An exposed β-strand poses a double chemical problem for a binder: its backbone needs hydrogen-bond partners in the right register, and the nonpolar side chains around it need a cover of matching shape. The site considered here, on the Fe-S cluster assembly iron-binding protein IscA from Hamadaea, is of this kind.

Target sequence: MLAVTERAADAIRALTDAPQIPDGSGLRISSGEGAGTLQLSLVAAPADGDQILSSGDALLFLDSDATLLLDEKMIDATMTDGGEIQFVLADQELDR

Starting binder, a nanobody: EVQLVESGGGLVQAGGSLRLSCVASGITVEDNDLAWYRQPPGNERDWVATILGRIRMYADSVKGRFTVSRDNAKNTLYLQMNSLEPEDTATYYCWDNDNGIWGQGTLVTVSS

Backbone model:
Amino acid sequence: MLAVTERAADAIRALTDAPQIPDGSGLRISSGEGAGTLQLSLVAAPADGDQILSSGDALLFLDSDATLLLDEKMIDATMTDGGEIQFVLADQELDR
Amino acid sequence: EVQLVESGGGLVQAGGSLRLSCVASGITVEDNDLAWYRQPPGNERDWVATILGRIRMYADSVKGRFTVSRDNAKNTLYLQMNSLEPEDTATYYCWDNDNGIWGQGTLVTVSS
């Protein structure tokens, strides 16, 4: 299961806290058009079959392909003063 | 017709820097889910970085060394690569996920 750091959760809340973004919105990671690619989007609700990850009020949605590809991964983030949000996908450094 | 054209690849010594460019036509770089991928010699294509709106997302192997950015006026996506290592040697591709389009690739070779 994808692990979400506190900083990534803060970043997701910042992305979904804009005036035109509905409550209940989240960051969605899903399979892209090409084999082995991923797609990012901001969505108002999860799609049918999405894995829903919550950390406080932050919502992250993974389709079935992304759930498998991001298993054992961690998402972290930093936010810059310039308004950019920088996420990193890394392995969860487990003993196994 | 959507086209992505990479440039800026070349031979560079370890510790050096390069900036890759991806000039887009048929789409706007501001509005699209765009990414950089790389294919090391003899290996599969690996994700490097993604840009969407305010979001930048990076593979851990390049965090802090690579920066993805765009210039909306030139309709160009950039990958700034600093502190290059021999393991960064690969053909780098620009990818438009919204349309399923790859660029032709630009070769980066990092020598020790």

Numbering is sequential along each chain rather than by an antibody scheme. All structures and outcomes here are computed, so experiments might tell a different story.

At the start, the binder's CDR2 pairs backbone to backbone with target I85, F87 and L89, and its side chains cover target L15, L40 and F87. CDR1 reaches target L40, while CDR3 lies against the target loop around E33. Each step alters the working design, the best one so far. Residues belong to the binder unless marked as the target's.

## Step 1: Positions 33, 50 and 52

D33→R + T50→V + L52→I comes out far behind in the prediction. Originally, D33 in CDR1 hydrogen-bonds to the backbone of target L40, whose side chain meets L52 and grazes T50. The variant has no reliable pose. Reversing the charge at 33 may break that bond, but the replacements cannot be separated.

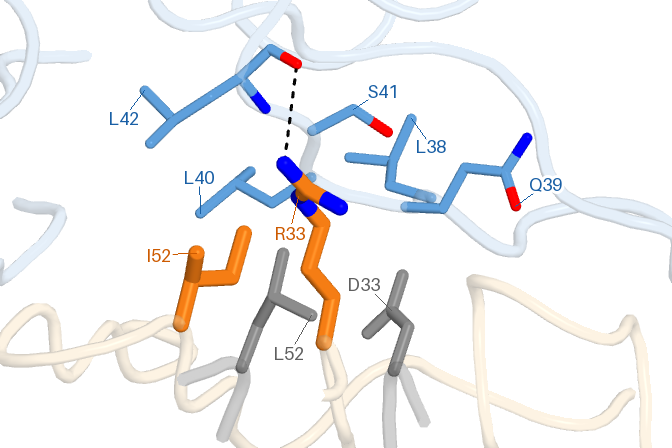
D33→R and L52→I beside target L38, Q39 and L40, with old side chains gray, new ones orange and the target blue. In every panel, a dashed line is a polar contact in that particular model; the text follows the consensus of the predictions, so the two can differ.

## Step 2: Positions 33 and 58

D33→I + Y58→H is strongly disfavored by the calculation. Isoleucine has no side-chain group to hydrogen-bond with target L40, and histidine changes the CDR2 ring resting on target Q86. With no dependable model of the complex, either could be responsible.

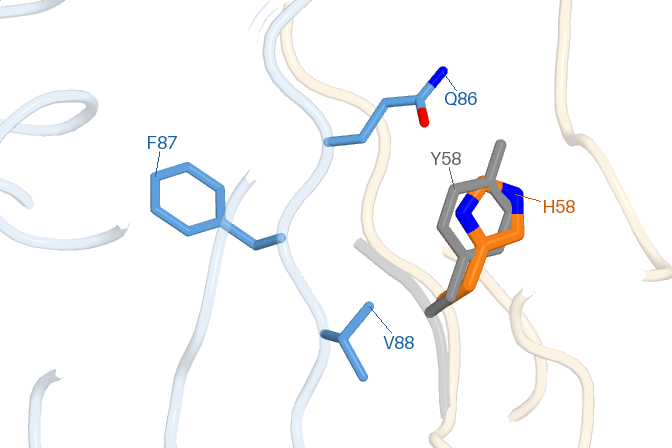
Y58→H, laid onto the earlier pose, near target Q86, F87 and V88.

## Step 3: Positions 54 and 58

R54→N + Y58→F is predicted to bind more weakly. Both positions keep their backbone pairing, F58 still rests on target Q86, and framework D60 gains contact with target V88. However, N54 lacks arginine's hydrogen bond to the target G83 backbone. That loss is a plausible cause, though the missing tyrosine hydroxyl may also matter.

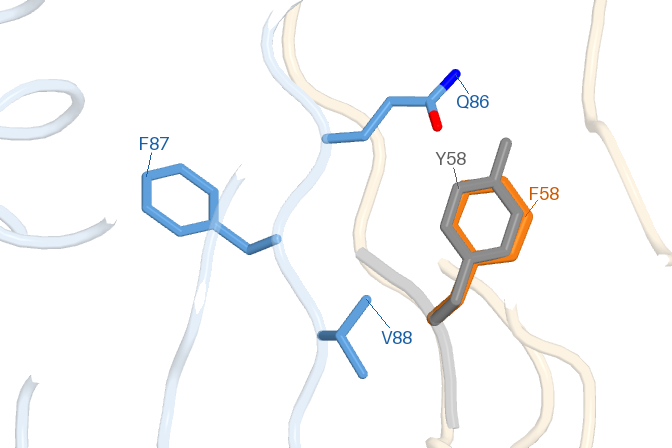
Y58→F beside target Q86, F87 and V88.

## Step 4: Positions 33 and 55

With D33→T + I55→L, predicted binding is sharply reduced, and the pose becomes uncertain. Threonine is uncharged and may not reach the target L40 backbone. Leucine stays nonpolar but moves the branch point of a CDR2 side chain nestled against target L15 and F87.

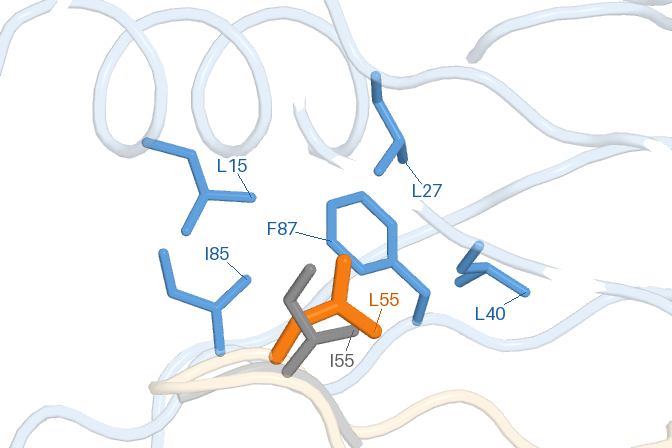
I55→L among target L15, L27, L40, I85 and F87.

## Step 5: Position 55

I55→F alone falls far behind in the prediction, with no trustworthy pose. Phenylalanine is hydrophobic too, so the likely difficulty is shape: a rigid ring may not fit where isoleucine meets target L15 and F87.

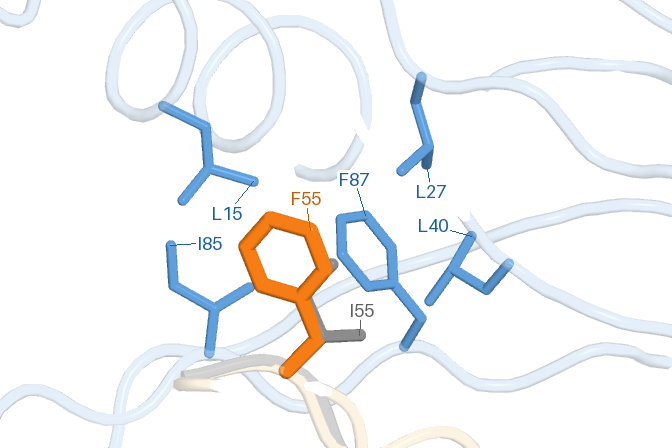
I55→F among target L15, L27, L40, I85 and F87.

## Step 6: Position 33

D33→E is predicted to bind more tightly and becomes the working design. Glutamate keeps the hydrogen bond to the target L40 backbone and adds packing against target Q39 and L40. Its extra methylene seems to provide contact surface while preserving the carboxylate.

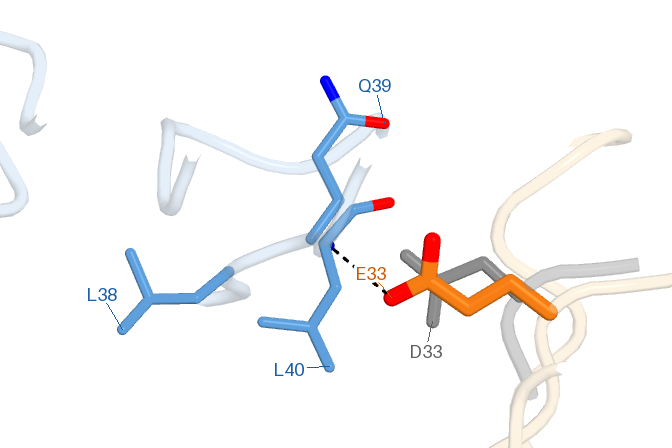
D33→E beside target L38, Q39 and L40.

## Step 7: Position 33 again

The calculation strongly disfavors E33→Y, and no convincing pose emerges. Tyrosine can form hydrogen bonds, but its bulky, neutral ring probably cannot reproduce glutamate's approach to the target L40 backbone.

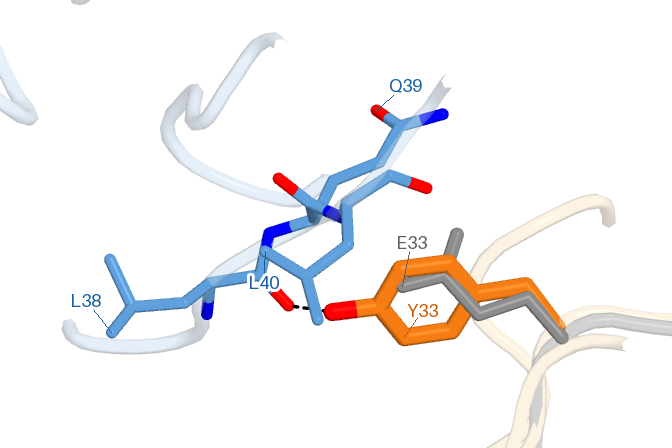
E33→Y beside target L38, Q39 and L40.

## Step 8: Position 58

Y58→L comes out behind in the prediction. Backbone bonds to target F87 and L89 persist. Leucine also packs against target Q86, which tyrosine no longer does in the working design, and N97 gains packing on target Q39. These contacts do not explain the decline.

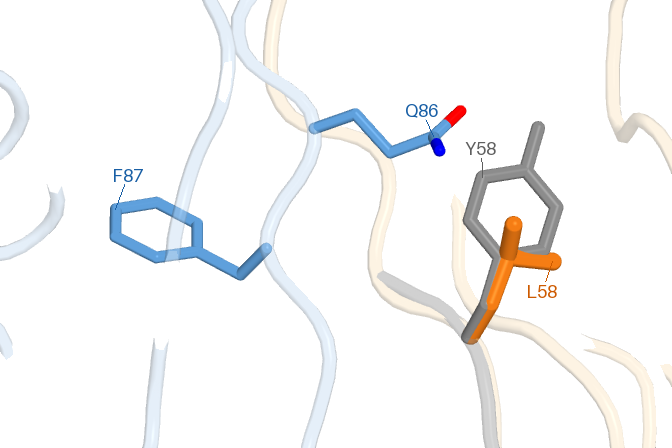
Y58→L beside target Q86 and F87.

## Step 9: Positions 54, 55 and 97

R54→G + I55→M + N97→R is predicted to bind far more weakly. Glycine removes the side chain reaching target G83 and may loosen CDR2, while methionine reshapes the contact with target L15 and F87. In CDR3, arginine displaces an asparagine hydrogen-bonded to target Q39 and the target E33 backbone. No reliable pose is available to apportion the loss.

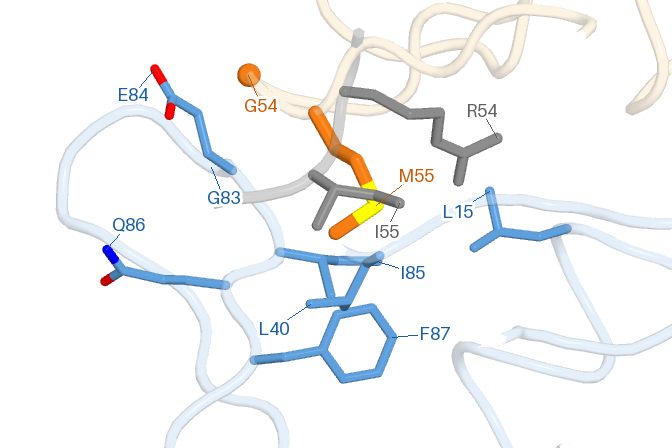
R54→G and I55→M near target L15, L40, G83, I85 and F87.

## Step 10: Positions 56, 59 and 100

Predicted binding is improved by R56→S + A59→P + G100→A, and all are carried forward. Serine keeps the backbone bonds to target I85 and F87 but gives up packing on target E84 and Q86, along with the E84 salt bridge. P59 only brushes target V88 and L89, while A100 in CDR3 now packs against target E33. Proline and alanine both restrict the backbone, which may offset the lost contacts.

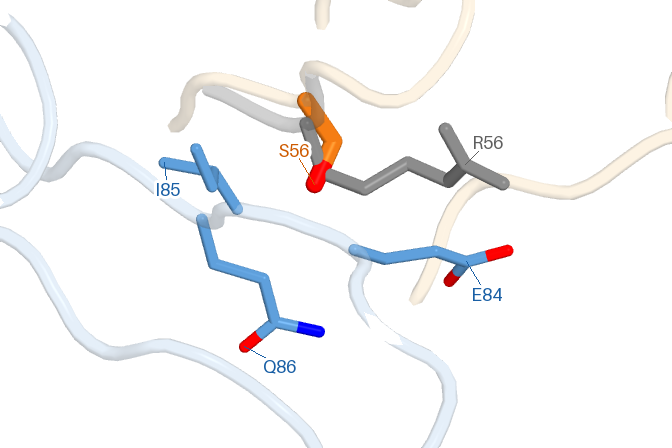
R56→S beside target E84, I85 and Q86.

## Step 11: Positions 59 and 97

P59→Y + N97→H is heavily disfavored by the calculation. Tyrosine makes only glancing contact with target K73 and L89. Histidine packs against target G32 and Q39 and keeps a hydrogen bond to Q39, but loses asparagine's contacts with target E33. W95 also loses its packing there. A poorer hold on this loop, the loss of proline, or both could be responsible.

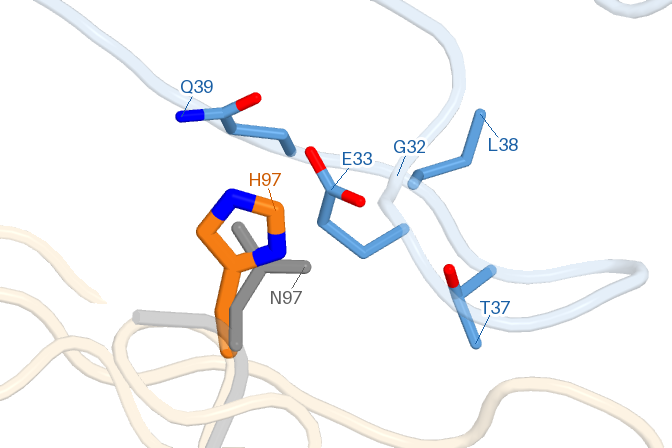
N97→H near target G32, E33 and Q39.

## Step 12: Positions 50 and 56

T50→I + S56→R comes out ahead in the prediction and becomes the working design. Where threonine only grazed target L40, isoleucine packs against target L38 and L40, and framework W47 now meets target L38 too. Arginine recovers its packing on target E84 and Q86 and its salt bridge. Both the nonpolar filling and the charge pairing may contribute.

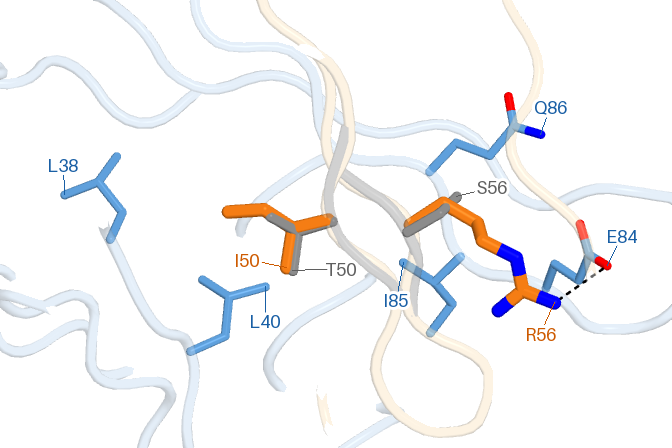
T50→I and S56→R near target L38, L40, E84 and Q86.

## Step 13: Position 59

Reverting with P59→A reduces predicted binding. Both residues only skim target L89, proline also brushing target V88, so direct contact explains little. Proline may instead steady the backbone between Y58 and D60, which both pair with the target strand.

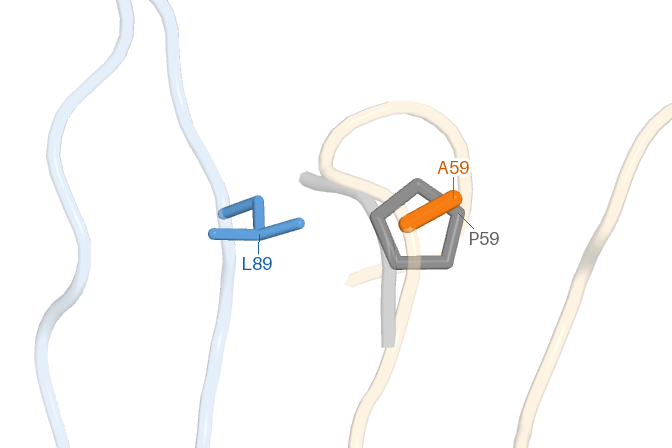
P59→A beside target L89.

## Step 14: Positions 33 and 55 again

E33→I + I55→R is predicted to bind much more weakly, without a credible pose. The pair removes the carboxylate near the target L40 backbone and introduces a charge beside nonpolar target L15 and F87. Either mismatch might be enough.

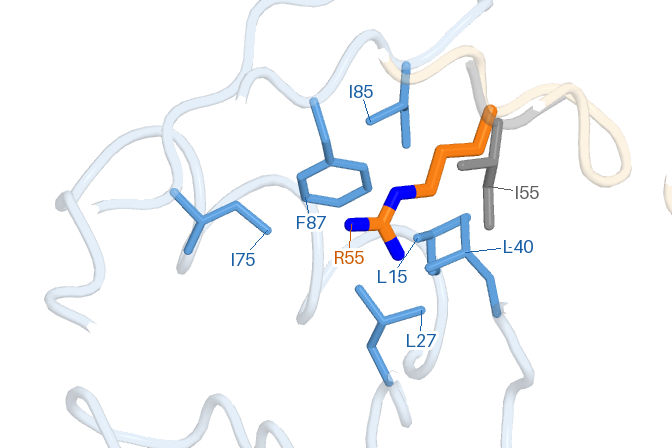
I55→R, laid onto the earlier pose, among target L15, L27, L40 and F87.

## Step 15: Positions 55 and 58

I55→M + Y58→L leaves predicted binding essentially unchanged, and the working design stays. Methionine keeps contact with target L15 and F87 and extends to target L27 and L40, though L52 loses its packing on target L40. L58 retains the backbone pairing and meets target Q86. Since Y58→L alone was disfavored earlier, flexible methionine may be compensating.

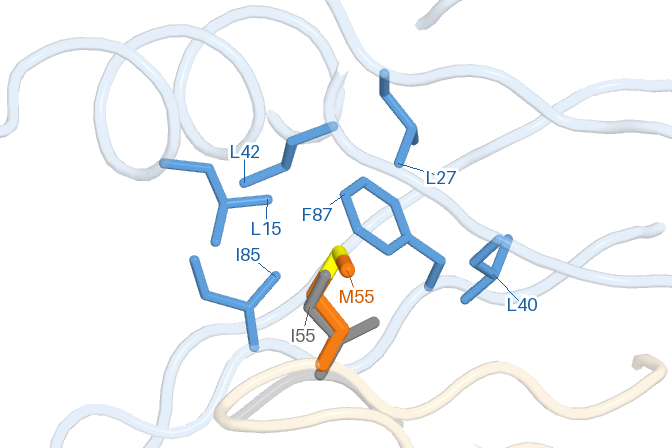
I55→M among target L15, L27, L40 and F87.

## Step 16: Positions 52, 57 and 100

L52→Y + M57→Y + A100→R ends far behind in the prediction. L52 and M57 cover target L40, with M57 also meeting target F87 and L89, and A100 sits against target E33. Every replacement is larger, so crowding is plausible, but no reliable pose confirms it.

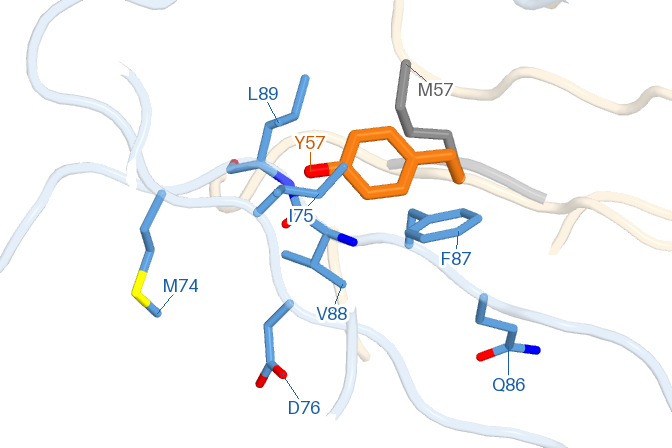
M57→Y, laid onto the earlier pose, near target Q86, F87, V88 and L89.

## What the target asks of a binder

The best design is the one from step 12, carrying D33→E + T50→I + A59→P + G100→A, with R56 restored. It has a confidently modelled interface and is predicted to bind far more tightly than the start.

Final sequence: EVQLVESGGGLVQAGGSLRLSCVASGITVEDNELAWYRQPPGNERDWVAIILGRIRMYPDSVKGRFTVSRDNAKNTLYLQMNSLEPEDTATYYCWDNDNAIWGQGTLVTVSS

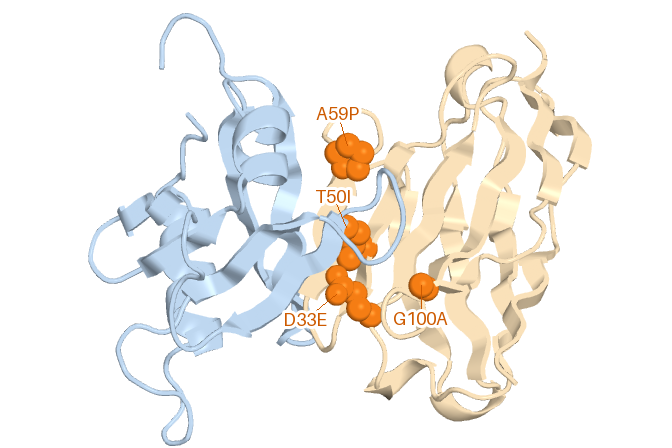
The final complex, with the target pale blue, the binder pale orange and side chains that differ from the start as orange spheres.

The predictions favor a CDR2 that pairs with the backbone of target I85, F87 and L89, with tyrosine at 58 and proline at 59. They favor glutamate at 33 to reach the target L40 backbone. Aliphatic side chains at 50, 52, 55 and 57 cover the patch formed by target L15, L38, L40 and F87, and methionine appears tolerable at 55.

Around that core, the favored design keeps R54 near target A14 and L15, R56 opposite target E84, and N97 and A100 against the target E33 loop, although these positions change only in combinations. The clearest things to avoid are aromatic rings at 33 and 55. Every variant lacking a carboxylate at 33 fares badly in the prediction, and placing charge or extra bulk in the nonpolar patch also looks risky.